The target is the bacterial ribonuclease VapC.

Target sequence: MILVDANVLLYAYYPRSDRHERCREWVERAFSGATPVWLAWSTILAFIRIGTNGRVFEAPLRADEAQAIVSTWLEAPAVGWLNPGERYWSILQELLQAAQVAGPLVMDAALAALALEHGAAVCTTDRDFLRFPGVRLVDPTVF

Starting minibinder: FREPYERAVREVEEALRRGERDEYFREALRALERMIERREVKRHPYLQYELIKVALQIKRRLAQ

Modelled complex:
Amino acid sequence: MILVDANVLLYAYYPRSDRHERCREWVERAFSGATPVWLAWSTILAFIRIGTNGRVFEAPLRADEAQAIVSTWLEAPAVGWLNPGERYWSILQELLQAAQVAGPLVMDAALAALALEHGAAVCTTDRDFLRFPGVRLVDPTVF
Amino acid sequence: FREPYERAVREVEEALRRGERDEYFREALRALERMIERREVKRHPYLQYELIKVALQIKRRLAQ
Repeated sequence: MILVDANVLLYAYYPRSDRHERCREWVERAFSGATPVWLAWSTILAFIRIGTNGRVFEAPLRADEAQAIVSTWLEAPAVGWLNPGERYWSILQELLQAAQVAGPLVMDAALAALALEHGAAVCTTDRDFLRFPGVRLVDPTVF
Repeated sequence: FREPYERAVREVEEALRRGERDEYFREALRALERMIERREVKRHPYLQYELIKVALQIKRRLAQ
């Protein structure tokens, strides 16, 4: 069970990144495969917010382009959604305390807690996820 | 399987660069919209988006 981080999706849809080709290949295989892959709604919101930001990207996605991409994911049979359950807050609190998380890293902790609650690995290029105890990682550039 | 769709994308991109009549783009848009809705294309979100992207470019061109 694999939960996909926003940075993998951003690299897959932004051709000028040095990790584009590896992340594109990973996304194409995972999103069209027989085994489901999973997204959080917070990841979708991060994709739209960051992907349309001209301060982050020289040629950001247009708003309609970002929305169209998300719609292709929602229509894909191999792509599913994970939501917080009953244990989510207690798991998240433990991660926030254990890694002394504040500010921007809260969103990484949120995804890590969702992965721990569902027994999923996180697909990400961001090694900062190693700070969260018990989280398993998948590096899309190595698969 | 992917080659006909990838060729359609390339042909539309070339047409957008060189300029074509509006009738060409209306016909191309109709063809792209059929491709986008095919079950085999919906199983491949990245490819589906490549088709949608050029369809959006055509719509912007025709709105000028």

Nothing was measured in the lab: the structures were predicted, and each outcome was judged from a computed score for the interface.

## Round 1: R43Y

R43Y, in the binder's third helix, was expected to reduce affinity sharply. The arginine had rested against target P77, and with tyrosine the binder could not be placed reliably. A rigid ring may suit this target loop less well than a flexible, charged chain.

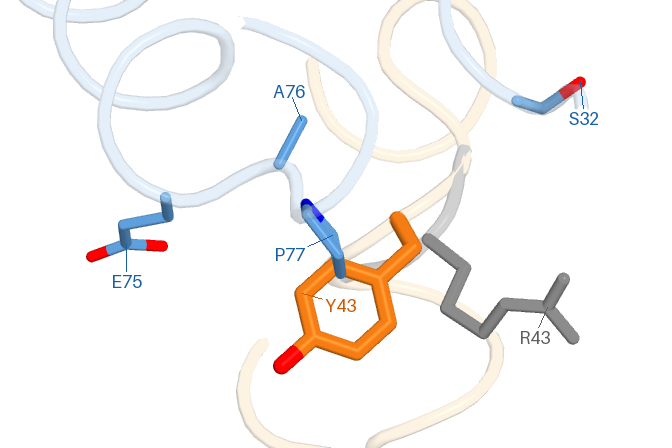
R43Y overlaid on the earlier pose near target P77, with the old side chain gray, the new one orange and target residues blue. The close-ups each come from a single predicted structure, whose polar contacts are dashed; the text follows the consensus of the predictions, so the two can differ.

## Round 2: Q48L, I52S, L56R

Together, Q48L, I52S and L56R in the fourth helix were far inferior by the score. Binder Q48 had touched target T72 and hydrogen-bonded to E75, I52 had grazed A68 and T72, and L56 had lain against D64 and E65. The new binding mode was uncertain, and no single change could be blamed.

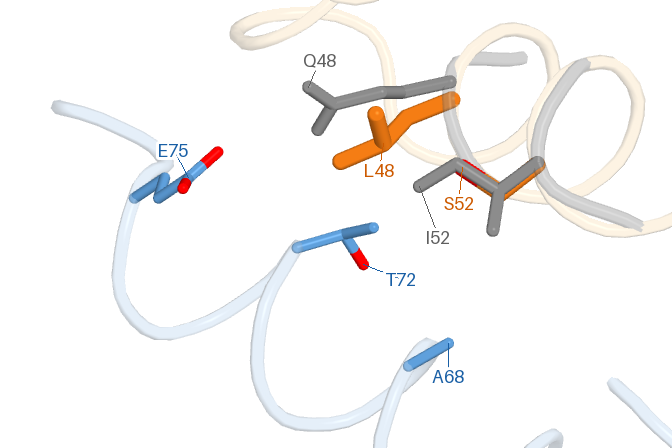
Q48L and I52S on the earlier pose, beside target A68, T72 and E75.

## Round 3: Y46S

A large reduction in affinity was expected from Y46S, early in the fourth helix. The tyrosine had nestled against target Y13, R24 and E28 and hydrogen-bonded to the A12 backbone. Serine is probably too small to fill that pocket, and no dependable complex emerged.

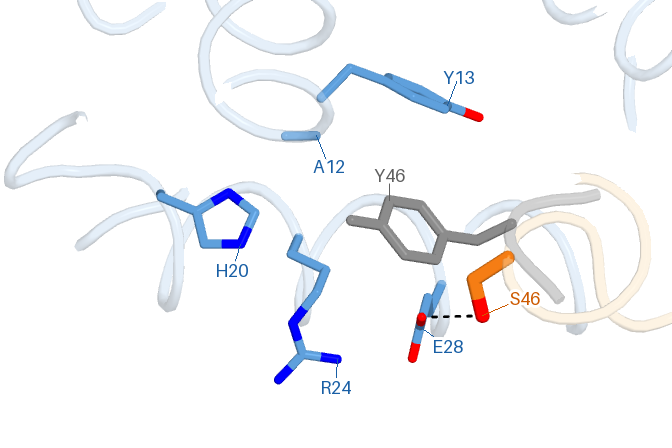
Y46S among target A12, Y13, R24 and E28.

## Round 4: K53E, R60I

The fourth-helix pair K53E and R60I scored as much inferior, leaving the binder's position unresolved. R60 had formed a salt bridge with target D64, despite lying near the positive target R62, and K53 had brushed target E65. Losing the bridge and bringing an acid toward an acidic patch could both have hurt.

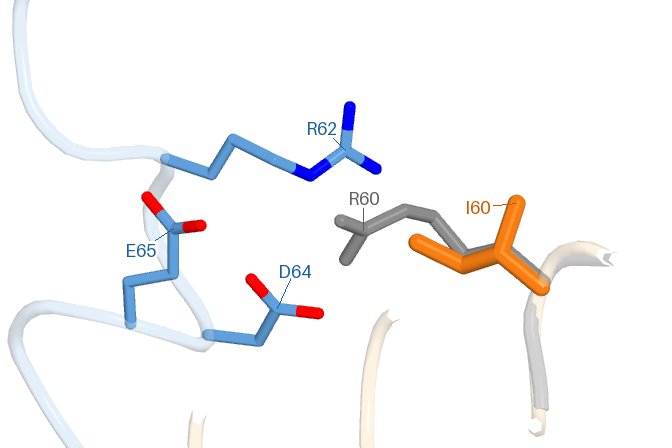
R60I on the earlier pose, near target R62, D64 and E65.

## Round 5: A31R

A31R was expected to enhance affinity, and this design became the current lead. Neither alanine nor arginine at this second-helix position touched the target consistently, so the contacts did not explain the gain.

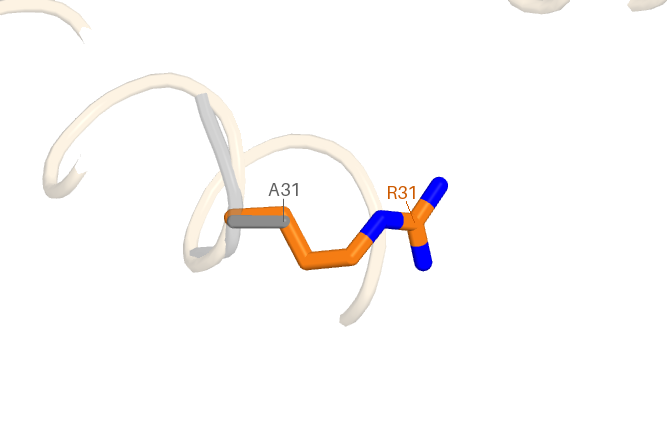
A31R, with no target residue close enough to draw.

## Round 6: Y46F

By the score, Y46F was far inferior to the current lead. The ring stayed among target A12, Y13, R24 and E28 and reached V27, but without the hydroxyl its bond to the A12 backbone disappeared. Although binder R43 and H44 gained hydrogen bonds, P45 lost target T72 and A76, and binder E37 approached the like-charged target E75, suggesting a less favorable seating.

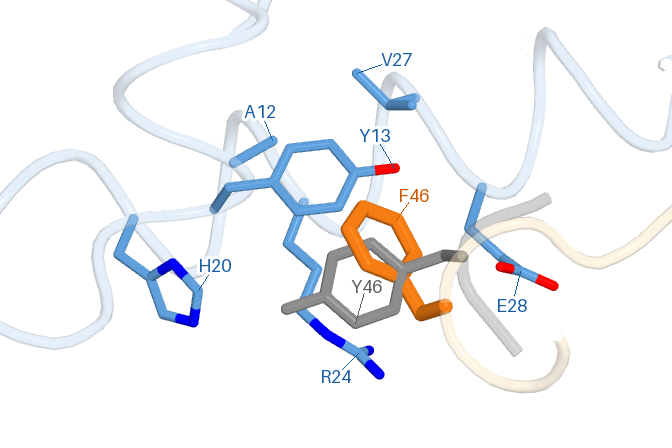
Y46F with target A12, Y13, R24, V27 and E28.

## Round 7: R43F, Y46N

Combining R43F with Y46N was expected to reduce affinity greatly. The arginine beside target P77 and the ring against target Y13 were both replaced, and the predicted arrangement became unreliable. Either could have been responsible, since both positions had already proved sensitive.

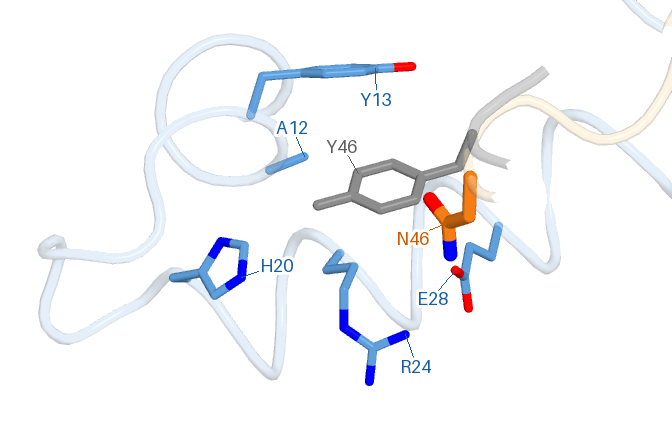
Y46N on the earlier pose, near target A12, Y13, R24 and E28.

## Round 8: Y46F, Q48H

Y46F together with Q48H was superior by the score, and both were carried forward. F46 occupied the same pocket as in round 6. In the current lead Q48 had touched only target T72, whereas H48 also reached E75, and binder K42 gained a salt bridge to that glutamate. Binder Y49 and L56 lost contact with target Y13 and E65, respectively.

Since Y46F alone had fared badly on the same background, histidine made the difference, perhaps by steadying the helix beside E75. Q48H was never tested alone.

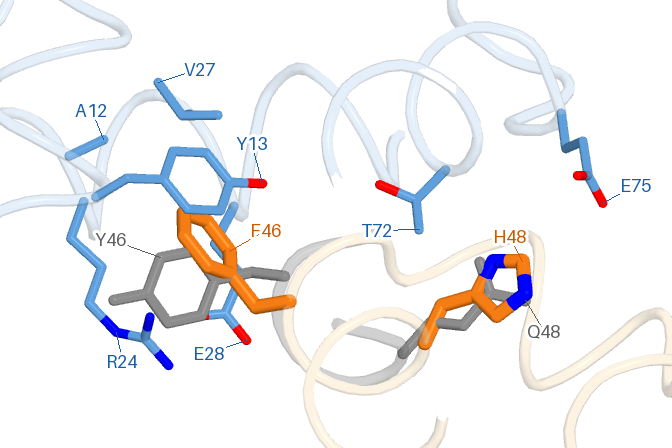
Y46F and Q48H with target Y13, R24, E28, T72 and E75.

## Round 9: R43F, F46H

R43F plus F46H gave a markedly inferior score and no trustworthy placement. R43 had met target P77, while F46 had filled the pocket by target A12 and V27. Histidine may be too small and polar there, though its effect could not be separated from that of R43F.

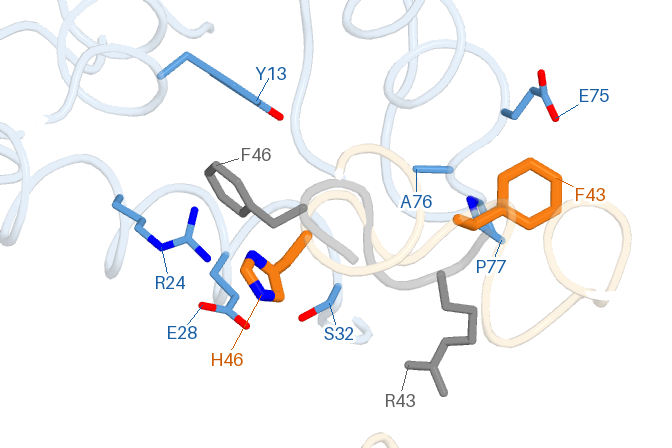
R43F and F46H on the earlier pose, near target Y13, E28, S32 and P77.

## Round 10: P45Q

At the start of the fourth helix, P45Q was expected to reduce affinity substantially. Proline had fitted against target F31, T72 and A76. Glutamine kept F31 and made hydrogen bonds to target Y13, T72 and E28, but binder H44 lost S32 and Y49 lost E65 and A68. The new bonds apparently did not repay the disturbed packing.

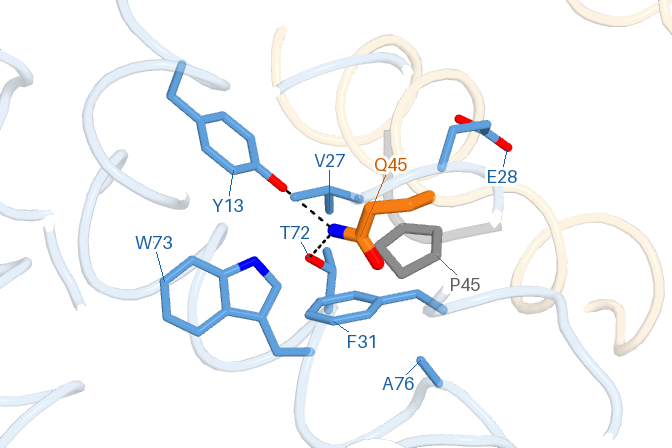
P45Q among target Y13, E28, F31, T72 and A76.

## Round 11: P45F, F46W, H48Y

The triple change P45F, F46W and H48Y was far inferior by the score. It enlarged the side chains facing target F31, Y13 and T72, and no convincing complex was found. Crowding was a plausible cause.

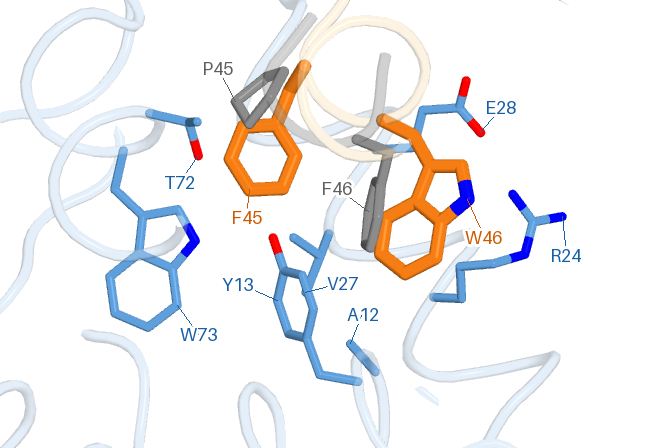
P45F and F46W near target Y13, R24, E28, T72 and W73.

## Round 12: K42N, F46I, I52L

Expected affinity fell steeply with K42N, F46I and I52L, and the docking became uncertain. Asparagine could not keep the salt bridge to target E75, and branched isoleucine probably fitted the ring's pocket poorly. I52 had only skimmed target A68 and T72, but the individual effects were not isolated.

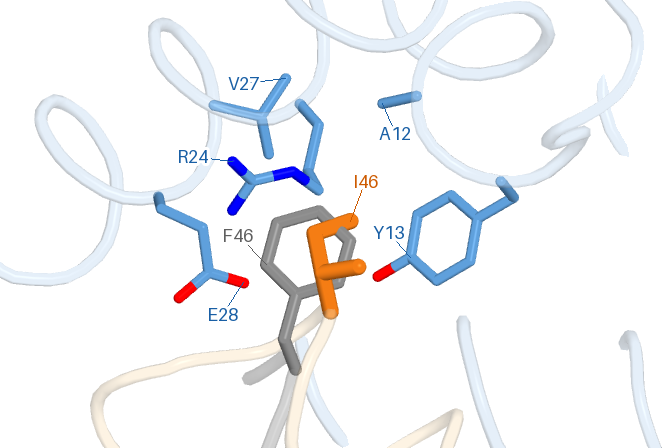
F46I among target A12, Y13, R24, V27 and E28.

## Round 13: K42Y, P45A

K42Y with P45A proved much inferior by the score. Tyrosine traded the third helix's salt bridge to target E75 for glancing contacts, while alanine scarcely reached target F31 and T72, where proline had sat closely. Lost charge pairing and looser packing may both have contributed.

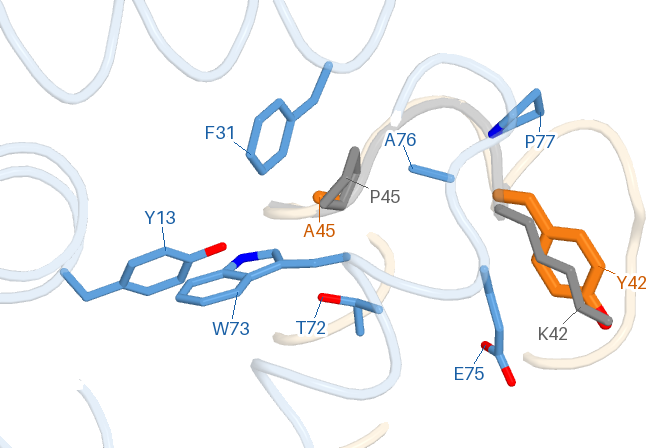
K42Y and P45A near target F31, T72, E75 and A76.

## Round 14: H48L

H48L was expected to reduce affinity strongly. Leucine kept target T72 but lost E75. As in round 6, binder P45 left target T72 and A76, and binder E37 neared E75. This supported the idea that histidine helped seat a binder carrying F46.

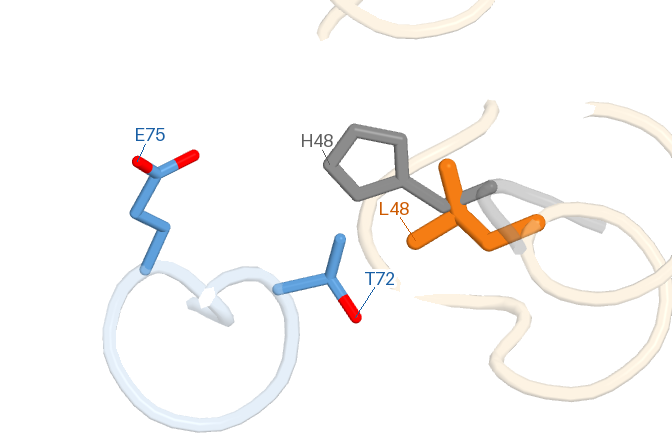
H48L beside target T72 and E75.

## Round 15: L56R

On its own, L56R was inferior by the score. Leucine had hardly reached target D64, whereas arginine formed a salt bridge with it and a hydrogen bond to its backbone. However, binder Y49 lost target E65 and R60 lost its packing against target R62, which may have outweighed those gains.

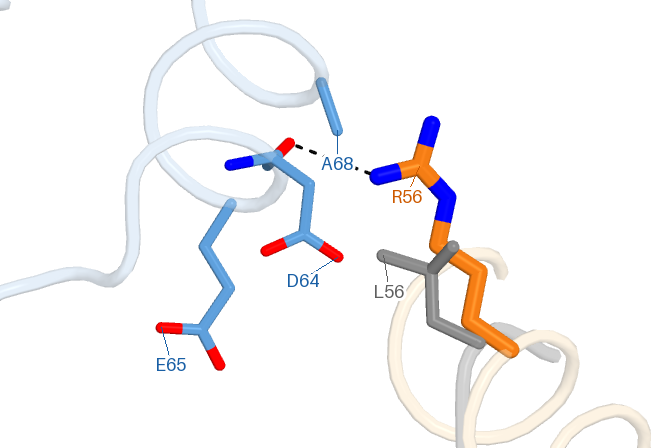
L56R near target D64, E65 and A68.

## Round 16: F46E

With F46E, affinity was expected to drop severely, and the binder found no well-defined position. Glutamate would replace the ring's nonpolar contacts with a negative charge near target E28, a cost that the nearby target R24 apparently could not offset.

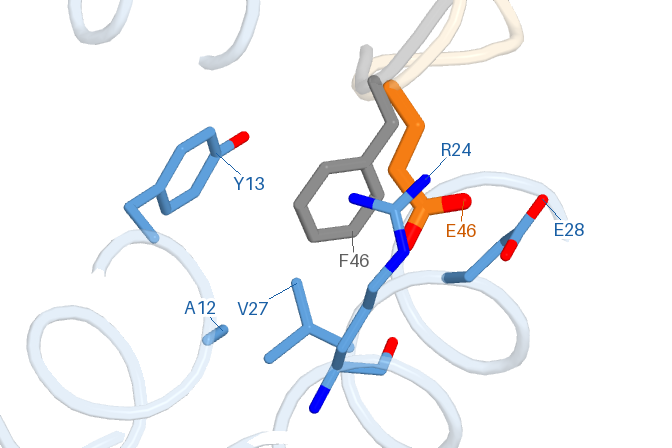
F46E on the earlier pose, among target Y13, R24, V27 and E28.

## Round 17: R21S, H44Y, E50D

R21S, H44Y and E50D were jointly expected to enhance affinity, and all joined the current lead. In the loop before the fourth helix, Y44 lay against target S32 as histidine had, while binder R43 shifted from target P77 to S32. Binder positions 21, in a loop, and 50, in the fourth helix, made no persistent target contact before or after. The larger ring may have helped, but no variant singled it out.

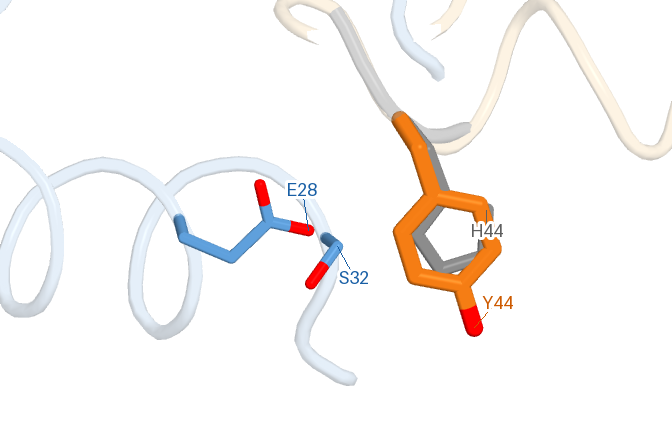
H44Y beside target E28 and S32.

## Round 18: Y49M

The score rated Y49M, in the fourth helix, inferior. Methionine touched target E65, A68 and I69 just as tyrosine had, so the contacts offered no clear explanation. A rigid ring may simply cover that helical surface better.

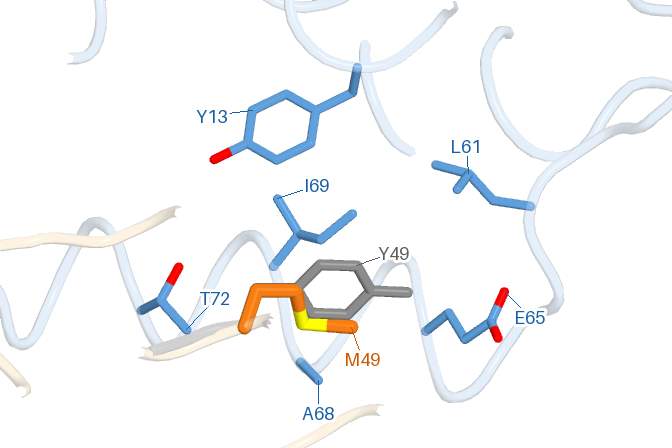
Y49M against target E65, A68 and I69.

## Round 19: K42H, H48F

K42H and H48F together were expected to reduce affinity considerably. F48 touched target E75 as well as T72, but H42 lost the lysine's salt bridge to E75. Binder P45 again left target T72 and A76, and Y49 lost E65, suggesting that one or both changes unsettled the helix.

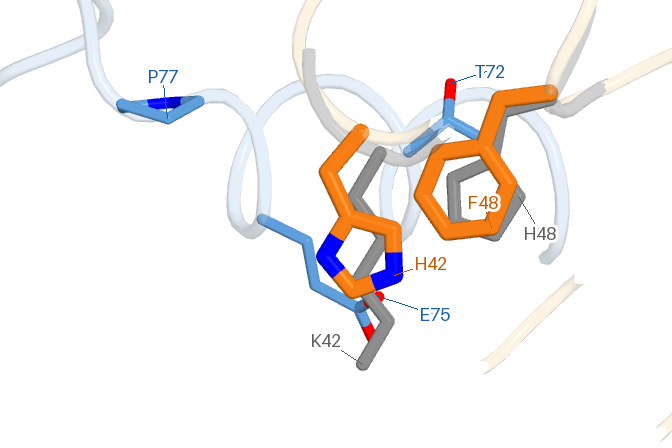
K42H and H48F near target T72, E75 and P77.

## The resulting design

The best design came from round 17 and was far superior to the start by the score. It carried R21S, A31R, H44Y, Y46F, Q48H and E50D, and its interface was predicted with confidence.

Final sequence: FREPYERAVREVEEALRRGESDEYFREALRRLERMIERREVKRYPFLHYDLIKVALQIKRRLAQ

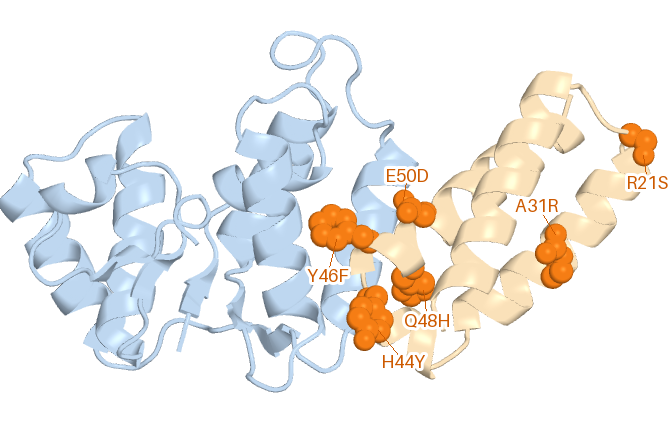
The final complex, with the target pale blue, the binder pale orange and side chains differing from the start as orange spheres.

## What VapC wants from a binder

The predictions favored an interface built on the binder's fourth helix and the residues just before it. At its center were a compact proline at 45 against target F31, T72 and A76, and a six-membered aromatic ring at 46 in the pocket around target Y13. Phenylalanine there was favored only alongside histidine at 48, next to target T72. Tyrosine was preferred to methionine at 49, over target E65, A68 and I69.

Around this center, binder R43 and Y44 met target S32, while K42, R60 and R2 formed salt bridges with target E75, D64 and E28, respectively. Positive charges appeared to suit those acidic sites, although none of the three was changed alone.

The predictions disfavored small or acidic residues at 46, glutamine at 45, leucine at 48, an aromatic at 43 and enlarging the central side chains together. Added hydrogen bonds or salt bridges did not improve predicted affinity at 45 or 56, where they came with a loss of neighboring packing.